# Recognition of Archaeal Ribosomal Protein eL20 by a Nanobody

Target, archaeal large ribosomal subunit protein eL20: MKAYRVNGSFEMGINRHQSFSKEFISQDMNHAKEKILCLLGSKHGVARRQVTVDEVLELKPDEITDPVVKHKIIDLHM

Starting nanobody, numbered sequentially rather than by an antibody scheme: QVQLVESGGGSAQPGGSLRLSCAVSGSLSGILAVGWFRQAPGKQRELVARITAASGSINYADSVKGRFTISRDNGWNTVYLQSNSLKPEDSAVYYCNVIQDSSSPFGSQLYWGQGTQVTVSS

All structures and binding outcomes here were predicted, not measured.

## 1. Arg50Leu + Ser108Asn + Leu110Gly

In the starting design, the first parent, CDR2 residue Arg50 formed a salt bridge with target Glu63 while lying near the like-charged target Arg5. In CDR3, Ser108 and Leu110 made backbone hydrogen bonds to target Ser21 and Ser19 respectively, and Leu110 packed against target Asn7 and Phe20.

Predicted binding was far weaker, and no reliable complex emerged. Losing the salt bridge or the leucine's packing may have contributed, but the mutations could not be separated.

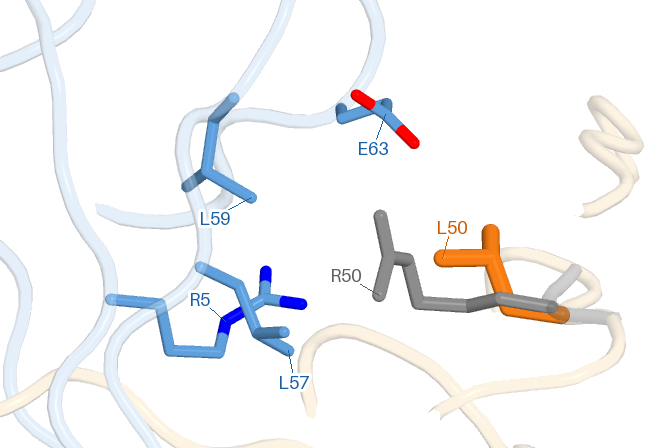
Arg50Leu overlaid on the parent's pose near Arg5 and Glu63, with the old side chain gray, the new one orange and target residues blue. Dashes in these pictures mark polar contacts in a single prediction; the text counts only contacts that most of the models share.

## 2. Asn59Met + Pro105Ala + Leu110Phe

Asn59 in CDR2 hydrogen-bonded to target Glu63, Pro105 in CDR3 rested against target His44, and Leu110 lay on the target's strands.

The predicted effect was strongly negative, leaving the binding mode uncertain. Lost hydrogen bonding, a looser loop and crowding by phenylalanine were all possible causes.

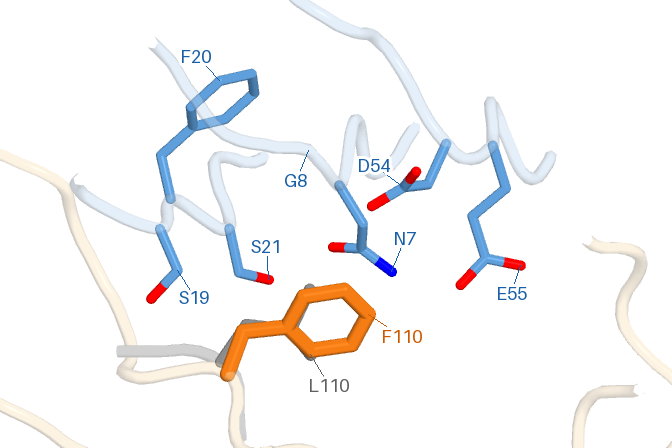
Leu110Phe near target Asn7, Ser19 and Phe20.

## 3. Pro105Asp

This variant changed only the proline touching His44, on a target helix.

It was expected to reduce affinity sharply and gave no dependable pose. Proline probably supplied a nonpolar surface and loop rigidity, both of which aspartate lacks.

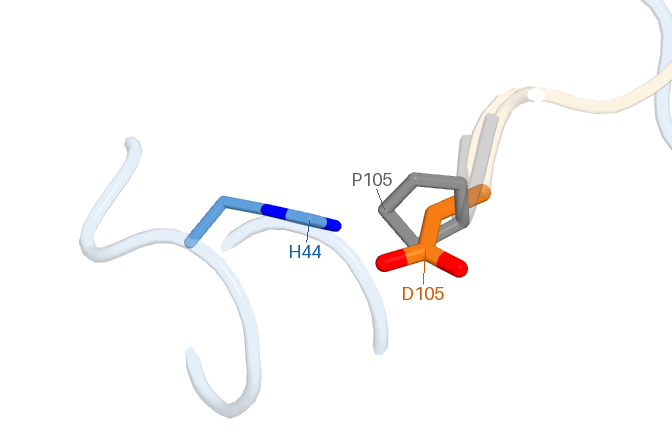
Pro105Asp beside target His44.

## 4. Ala33Glu + Thr52Ile + Ser104Gly

Thr52 in CDR2 packed against target Glu63. Ala33 in CDR1 and Ser104 in CDR3 had no consistent partners.

Predicted binding became much weaker, with no convincing placement of the nanobody. The variant lost a hydroxyl beside Glu63, gained a negative charge and may have loosened CDR3, any of which could have mattered.

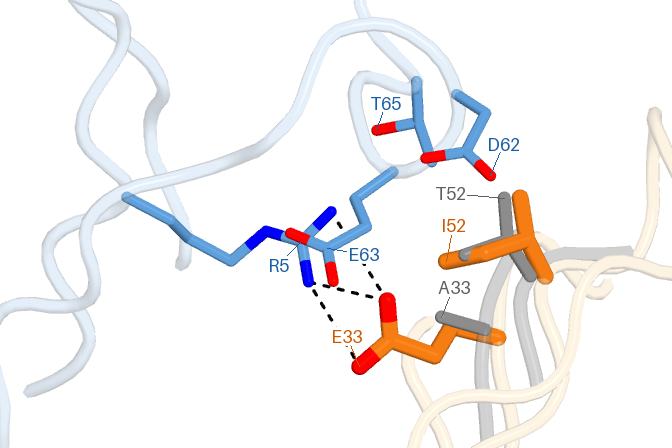
Thr52Ile and Ala33Glu near target Arg5, Asp62 and Glu63.

## 5. Ala33Tyr + Gly56Asp + Ser103Tyr

None of these residues, one from each CDR, made steady contact with the target.

Together the mutations were expected to reduce affinity greatly, and the complex was poorly defined. Existing contacts offered no explanation, although the tyrosines may have needed more room than was available.

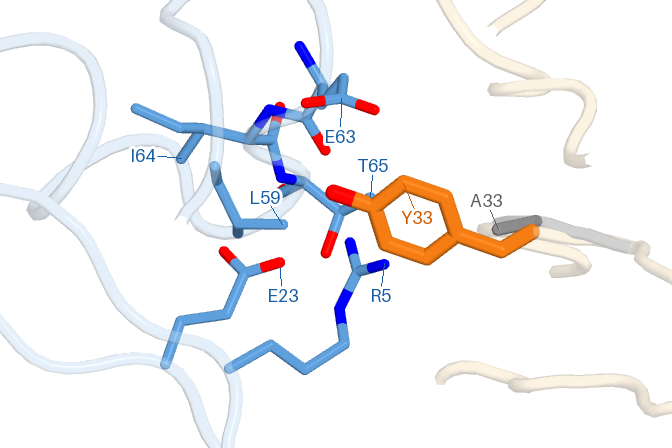
Ala33Tyr overlaid on the parent's pose near target Arg5, Glu63 and Thr65.

## 6. Ser108Leu

Ser108 paired its backbone with that of Ser21, on a target strand.

Leucine had a large negative predicted effect and yielded no trustworthy pose. It can make the same backbone bond, so its bulk may have prevented the close approach that bond requires.

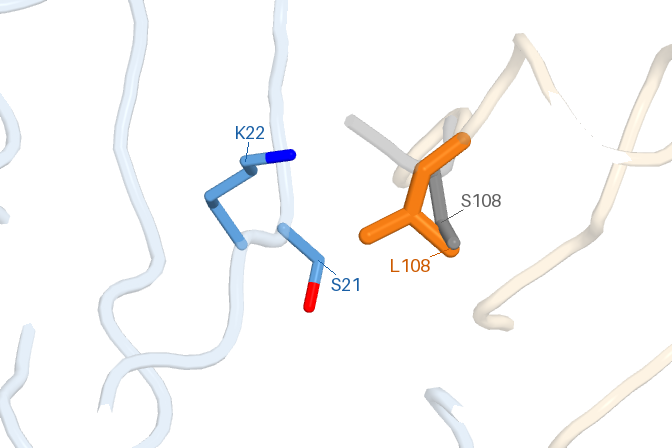
Ser108Leu overlaid on the parent's pose beside target Ser21 and Lys22.

## 7. Leu28Ile

Leu28 in CDR1 had no regular contact with the target.

Predicted binding was stronger, and this variant became the parent. Ile28 also stayed clear of the target, but the binder's Arg50 gained a hydrogen bond to the backbone of target Glu58. The benefit was presumably indirect, perhaps through altered loop packing.

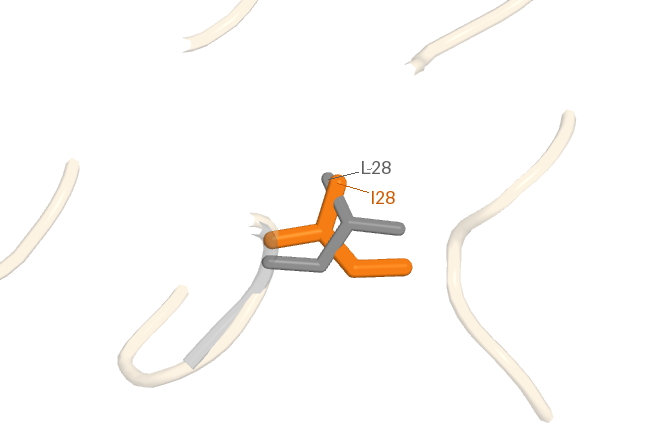
Leu28Ile, with no target residue close enough to be drawn.

## 8. Ser108Gly

This mutation removed the side chain from the residue backbone-bonded to target Ser21.

The predicted effect was negative. The backbone bond survived, but contacts shifted elsewhere. The binder's Leu32, Phe37 and Arg45 lost interactions with target Thr65, Leu57 and Glu55 respectively, while its Arg50 gained a salt bridge to Glu55 and its Ser55 engaged target Glu63. Serine seemed to balance two needs, being smaller than leucine and less flexible than glycine.

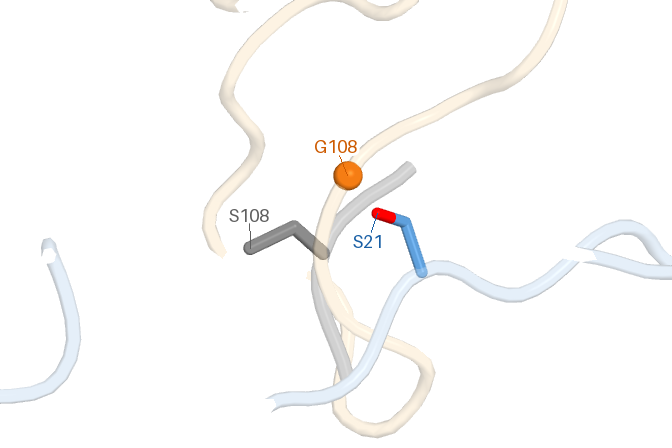
Ser108Gly opposite target Ser21.

## 9. Thr52Ile

The threonine lying against target Glu63 was now replaced on its own.

Much weaker binding was predicted, without a credible pose. A larger, wholly nonpolar side chain probably suited this acidic surface poorly. This mutation alone might therefore have accounted for the outcome of variant 4.

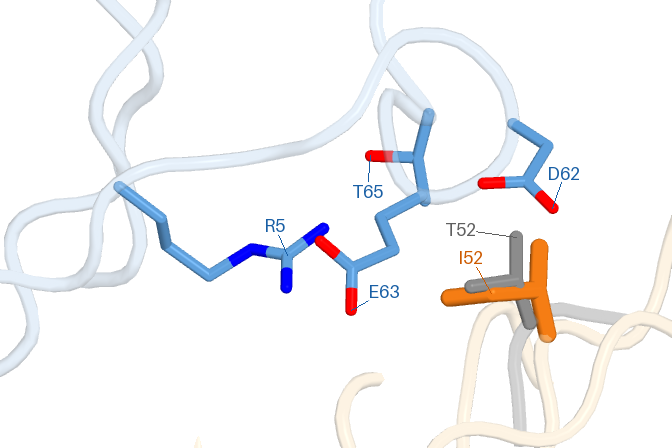
Thr52Ile near target Asp62, Glu63 and Thr65.

## 10. Gly30Asn + Ala33Tyr + Gly107Asn

Gly30 in CDR1 had no steady partner. In the current parent, Ala33 grazed target Arg5, and Gly107 in CDR3 brushed target Ser21 and Lys22.

The combination was expected to reduce affinity substantially, and its pose was unresolved. All three mutations added bulk, so crowding was plausible, though none could be singled out.

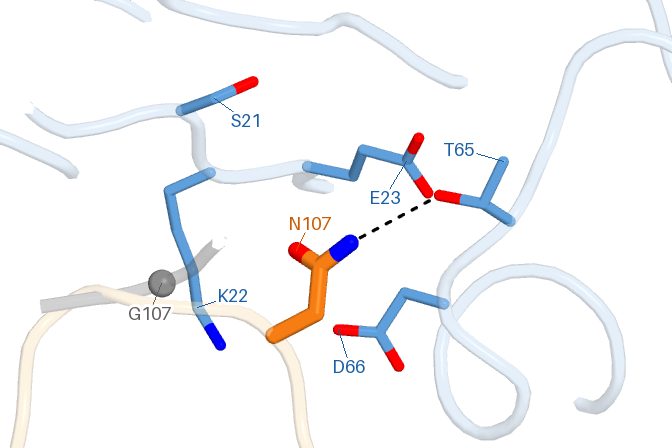
Gly107Asn near target Ser21 and Lys22.

## 11. Ser55Gln

Ser55 in CDR2 packed against Asp62, on a target helix, and hydrogen-bonded to its backbone.

With glutamine, predicted binding was far weaker and no reliable arrangement appeared. Although still polar, the longer side chain probably could not place its donor group in the same spot.

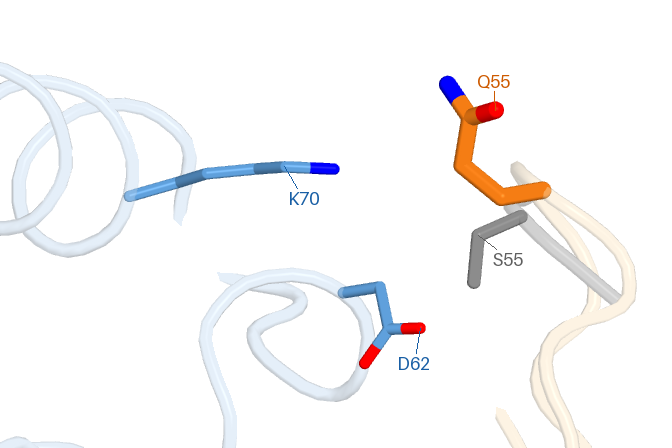
Ser55Gln near target Asp62 and Lys70.

## 12. Asn59Asp

Asn59 both touched and hydrogen-bonded to target Glu63.

Its acidic counterpart had a strongly negative predicted effect, leaving the complex undefined. The shape hardly changed, so the likely cause was replacing a hydrogen-bond donor with a charge that repels glutamate.

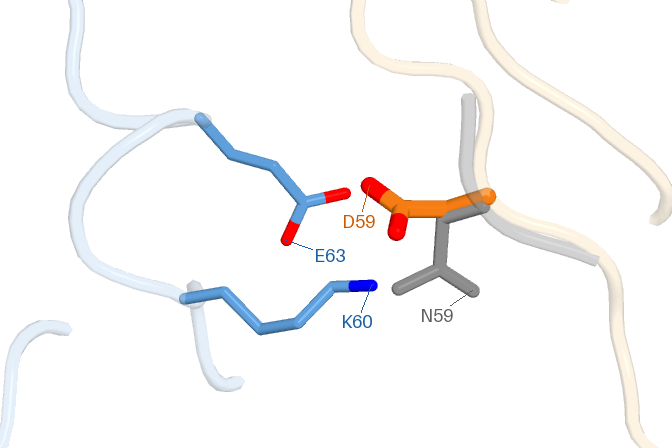
Asn59Asp overlaid on the parent's pose near target Lys60 and Glu63.

## 13. Leu32Ile + Ser55Lys + Pro105Leu

Leu32 in CDR1 packed against Thr65, in a target loop. Ser55 and Pro105 contacted target Asp62 and His44 respectively.

These mutations were expected to reduce affinity severely, and no dependable pose resulted. Positions 55 and 105 had each proved sensitive alone, but their shares here were unknown.

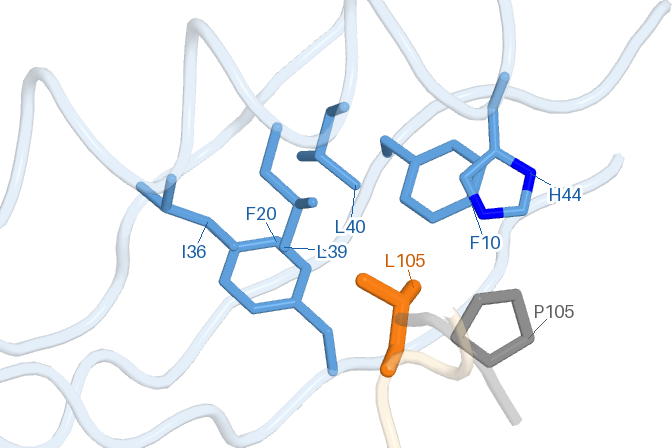
Pro105Leu near target Phe10, Leu40 and His44.

## 14. Phe106Trp

Phe106 in CDR3 sat among target Phe10, Gln18, Leu40 and His44, where strands meet a helix.

Tryptophan was expected to enhance affinity and was carried into the new parent. It retained contact with Phe10, Gln18 and His44, though not Leu40. Its broader ring may have covered this partly aromatic patch better, but no new partner explained the gain.

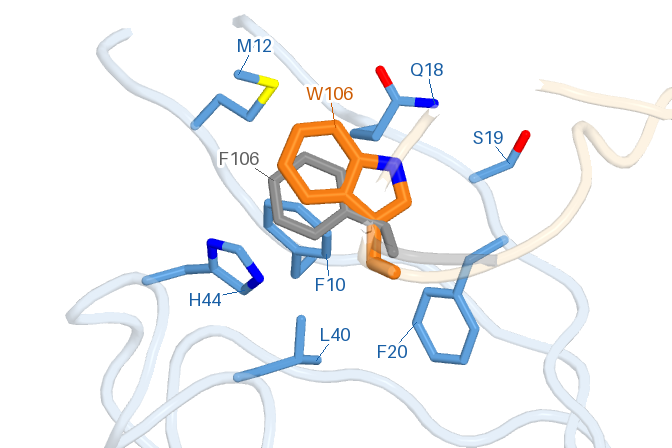
Phe106Trp among target Phe10, Gln18, Leu40 and His44.

## 15. Ile99Leu + Pro105Arg + Leu110Val

These CDR3 residues all provided packing: Ile99 against target Arg5 and Ser21, Pro105 against target His44, and Leu110 against target Asn7 and Phe20.

Predicted binding was much weaker, and the nanobody's placement was uncertain. Even the two conservative mutations may have spoiled the fit, but the simultaneous loss of proline obscured their effects.

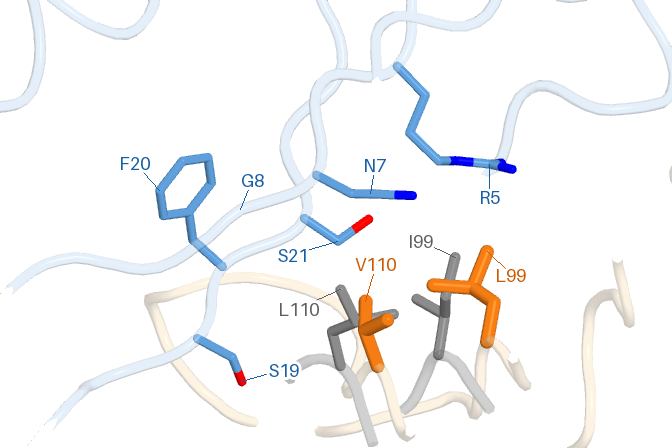
Leu110Val and Ile99Leu near target Arg5, Asn7, Phe20 and Ser21.

## 16. Ala33Ser + Arg50Met + Asn59Arg

Ala33 lightly touched target Arg5. Arg50, also near Arg5, formed a salt bridge with target Glu63 and bonded to the target's Glu58 backbone. Asn59 hydrogen-bonded to Glu63.

The predicted effect was positive, and all three mutations entered the parent. Arg59 took over both the salt bridge and the backbone bond, Met50 packed against Glu63, and Ser33 still grazed Arg5. Framework Phe37 lost contact with target Leu57. Relocating the arginine may have preserved its attractions while relieving repulsion from Arg5, although no mutation was isolated.

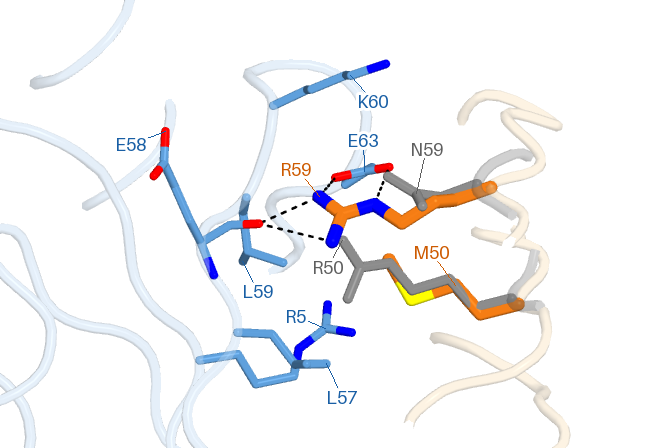
Arg50Met and Asn59Arg near target Arg5, Glu58 and Glu63.

## 17. Gly107Ser

Gly107 made only glancing contact with target Ser21 and Lys22.

Adding a small side chain made predicted binding far weaker, with no credible pose. The loop may have required glycine's backbone angles or lacked space here, either of which would also fit variant 10.

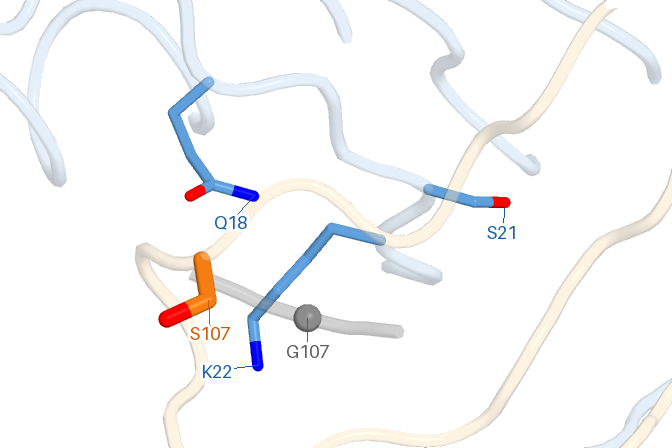
Gly107Ser overlaid on the parent's pose near target Gln18, Ser21 and Lys22.

## 18. Arg59Lys

Arg59 linked the target's Glu63 side chain and Glu58 backbone.

Despite conserving charge, lysine was expected to reduce affinity greatly and gave no reliable complex. Its single amino group probably could not serve both partners as arginine's longer, forked side chain did.

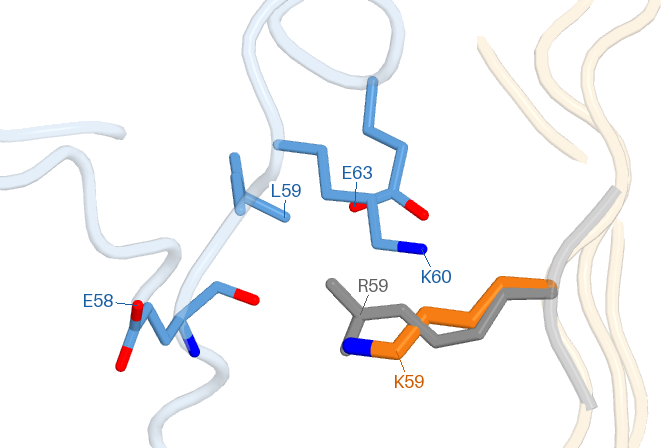
Arg59Lys overlaid on the parent's pose near target Glu58 and Glu63.

## What the target wanted from a binder

Variant 16 was the best design, carrying Leu28Ile + Ala33Ser + Arg50Met + Asn59Arg + Phe106Trp. Its interface was modelled with confidence, and its predicted binding was far stronger than the starting design's.

Final sequence: QVQLVESGGGSAQPGGSLRLSCAVSGSISGILSVGWFRQAPGKQRELVAMITAASGSIRYADSVKGRFTISRDNGWNTVYLQSNSLKPEDSAVYYCNVIQDSSSPWGSQLYWGQGTQVTVSS

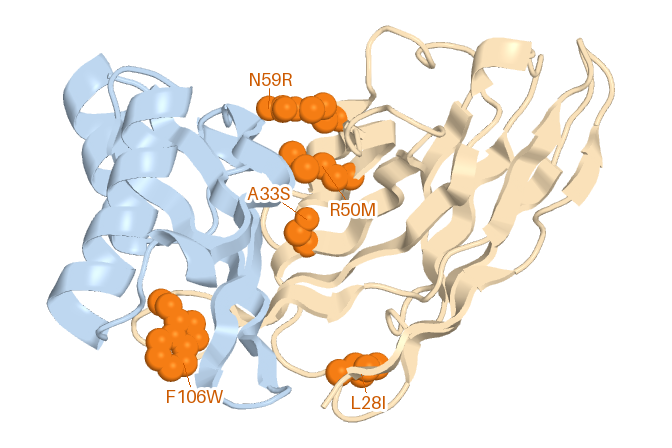
The final complex, with the target pale blue, the binder pale orange and the side chains that differ from the start shown as orange spheres.

Around target Asp62 and Glu63, the predictions favored small hydroxyl-bearing residues in CDR2, namely Thr52, Ser55 and the untested Ser57. They also favored Arg59 reaching both Glu63 and the Glu58 backbone, accompanied by neutral Met50 and small Ser33.

In CDR3, they favored a large aromatic at 106 against target Phe10, Gln18 and His44, flanked by Pro105 and Gly107, with Ser108 backbone-bonded to target Ser21. Aliphatic Ile99 and Leu110 packed on the target's strands, though neither was varied alone. In the unmutated framework, Arg45 formed salt bridges with target Asp54 and Glu55, while Phe37, Leu47 and Trp112 supplied packing.

The predictions argued against aspartate or lysine at 59, larger side chains at 52, 55, 107 and 108, glycine at 108, and replacing Pro105. Similar chemistry was no guarantee of a similar result, so precise shape and reach appeared to matter as much as charge.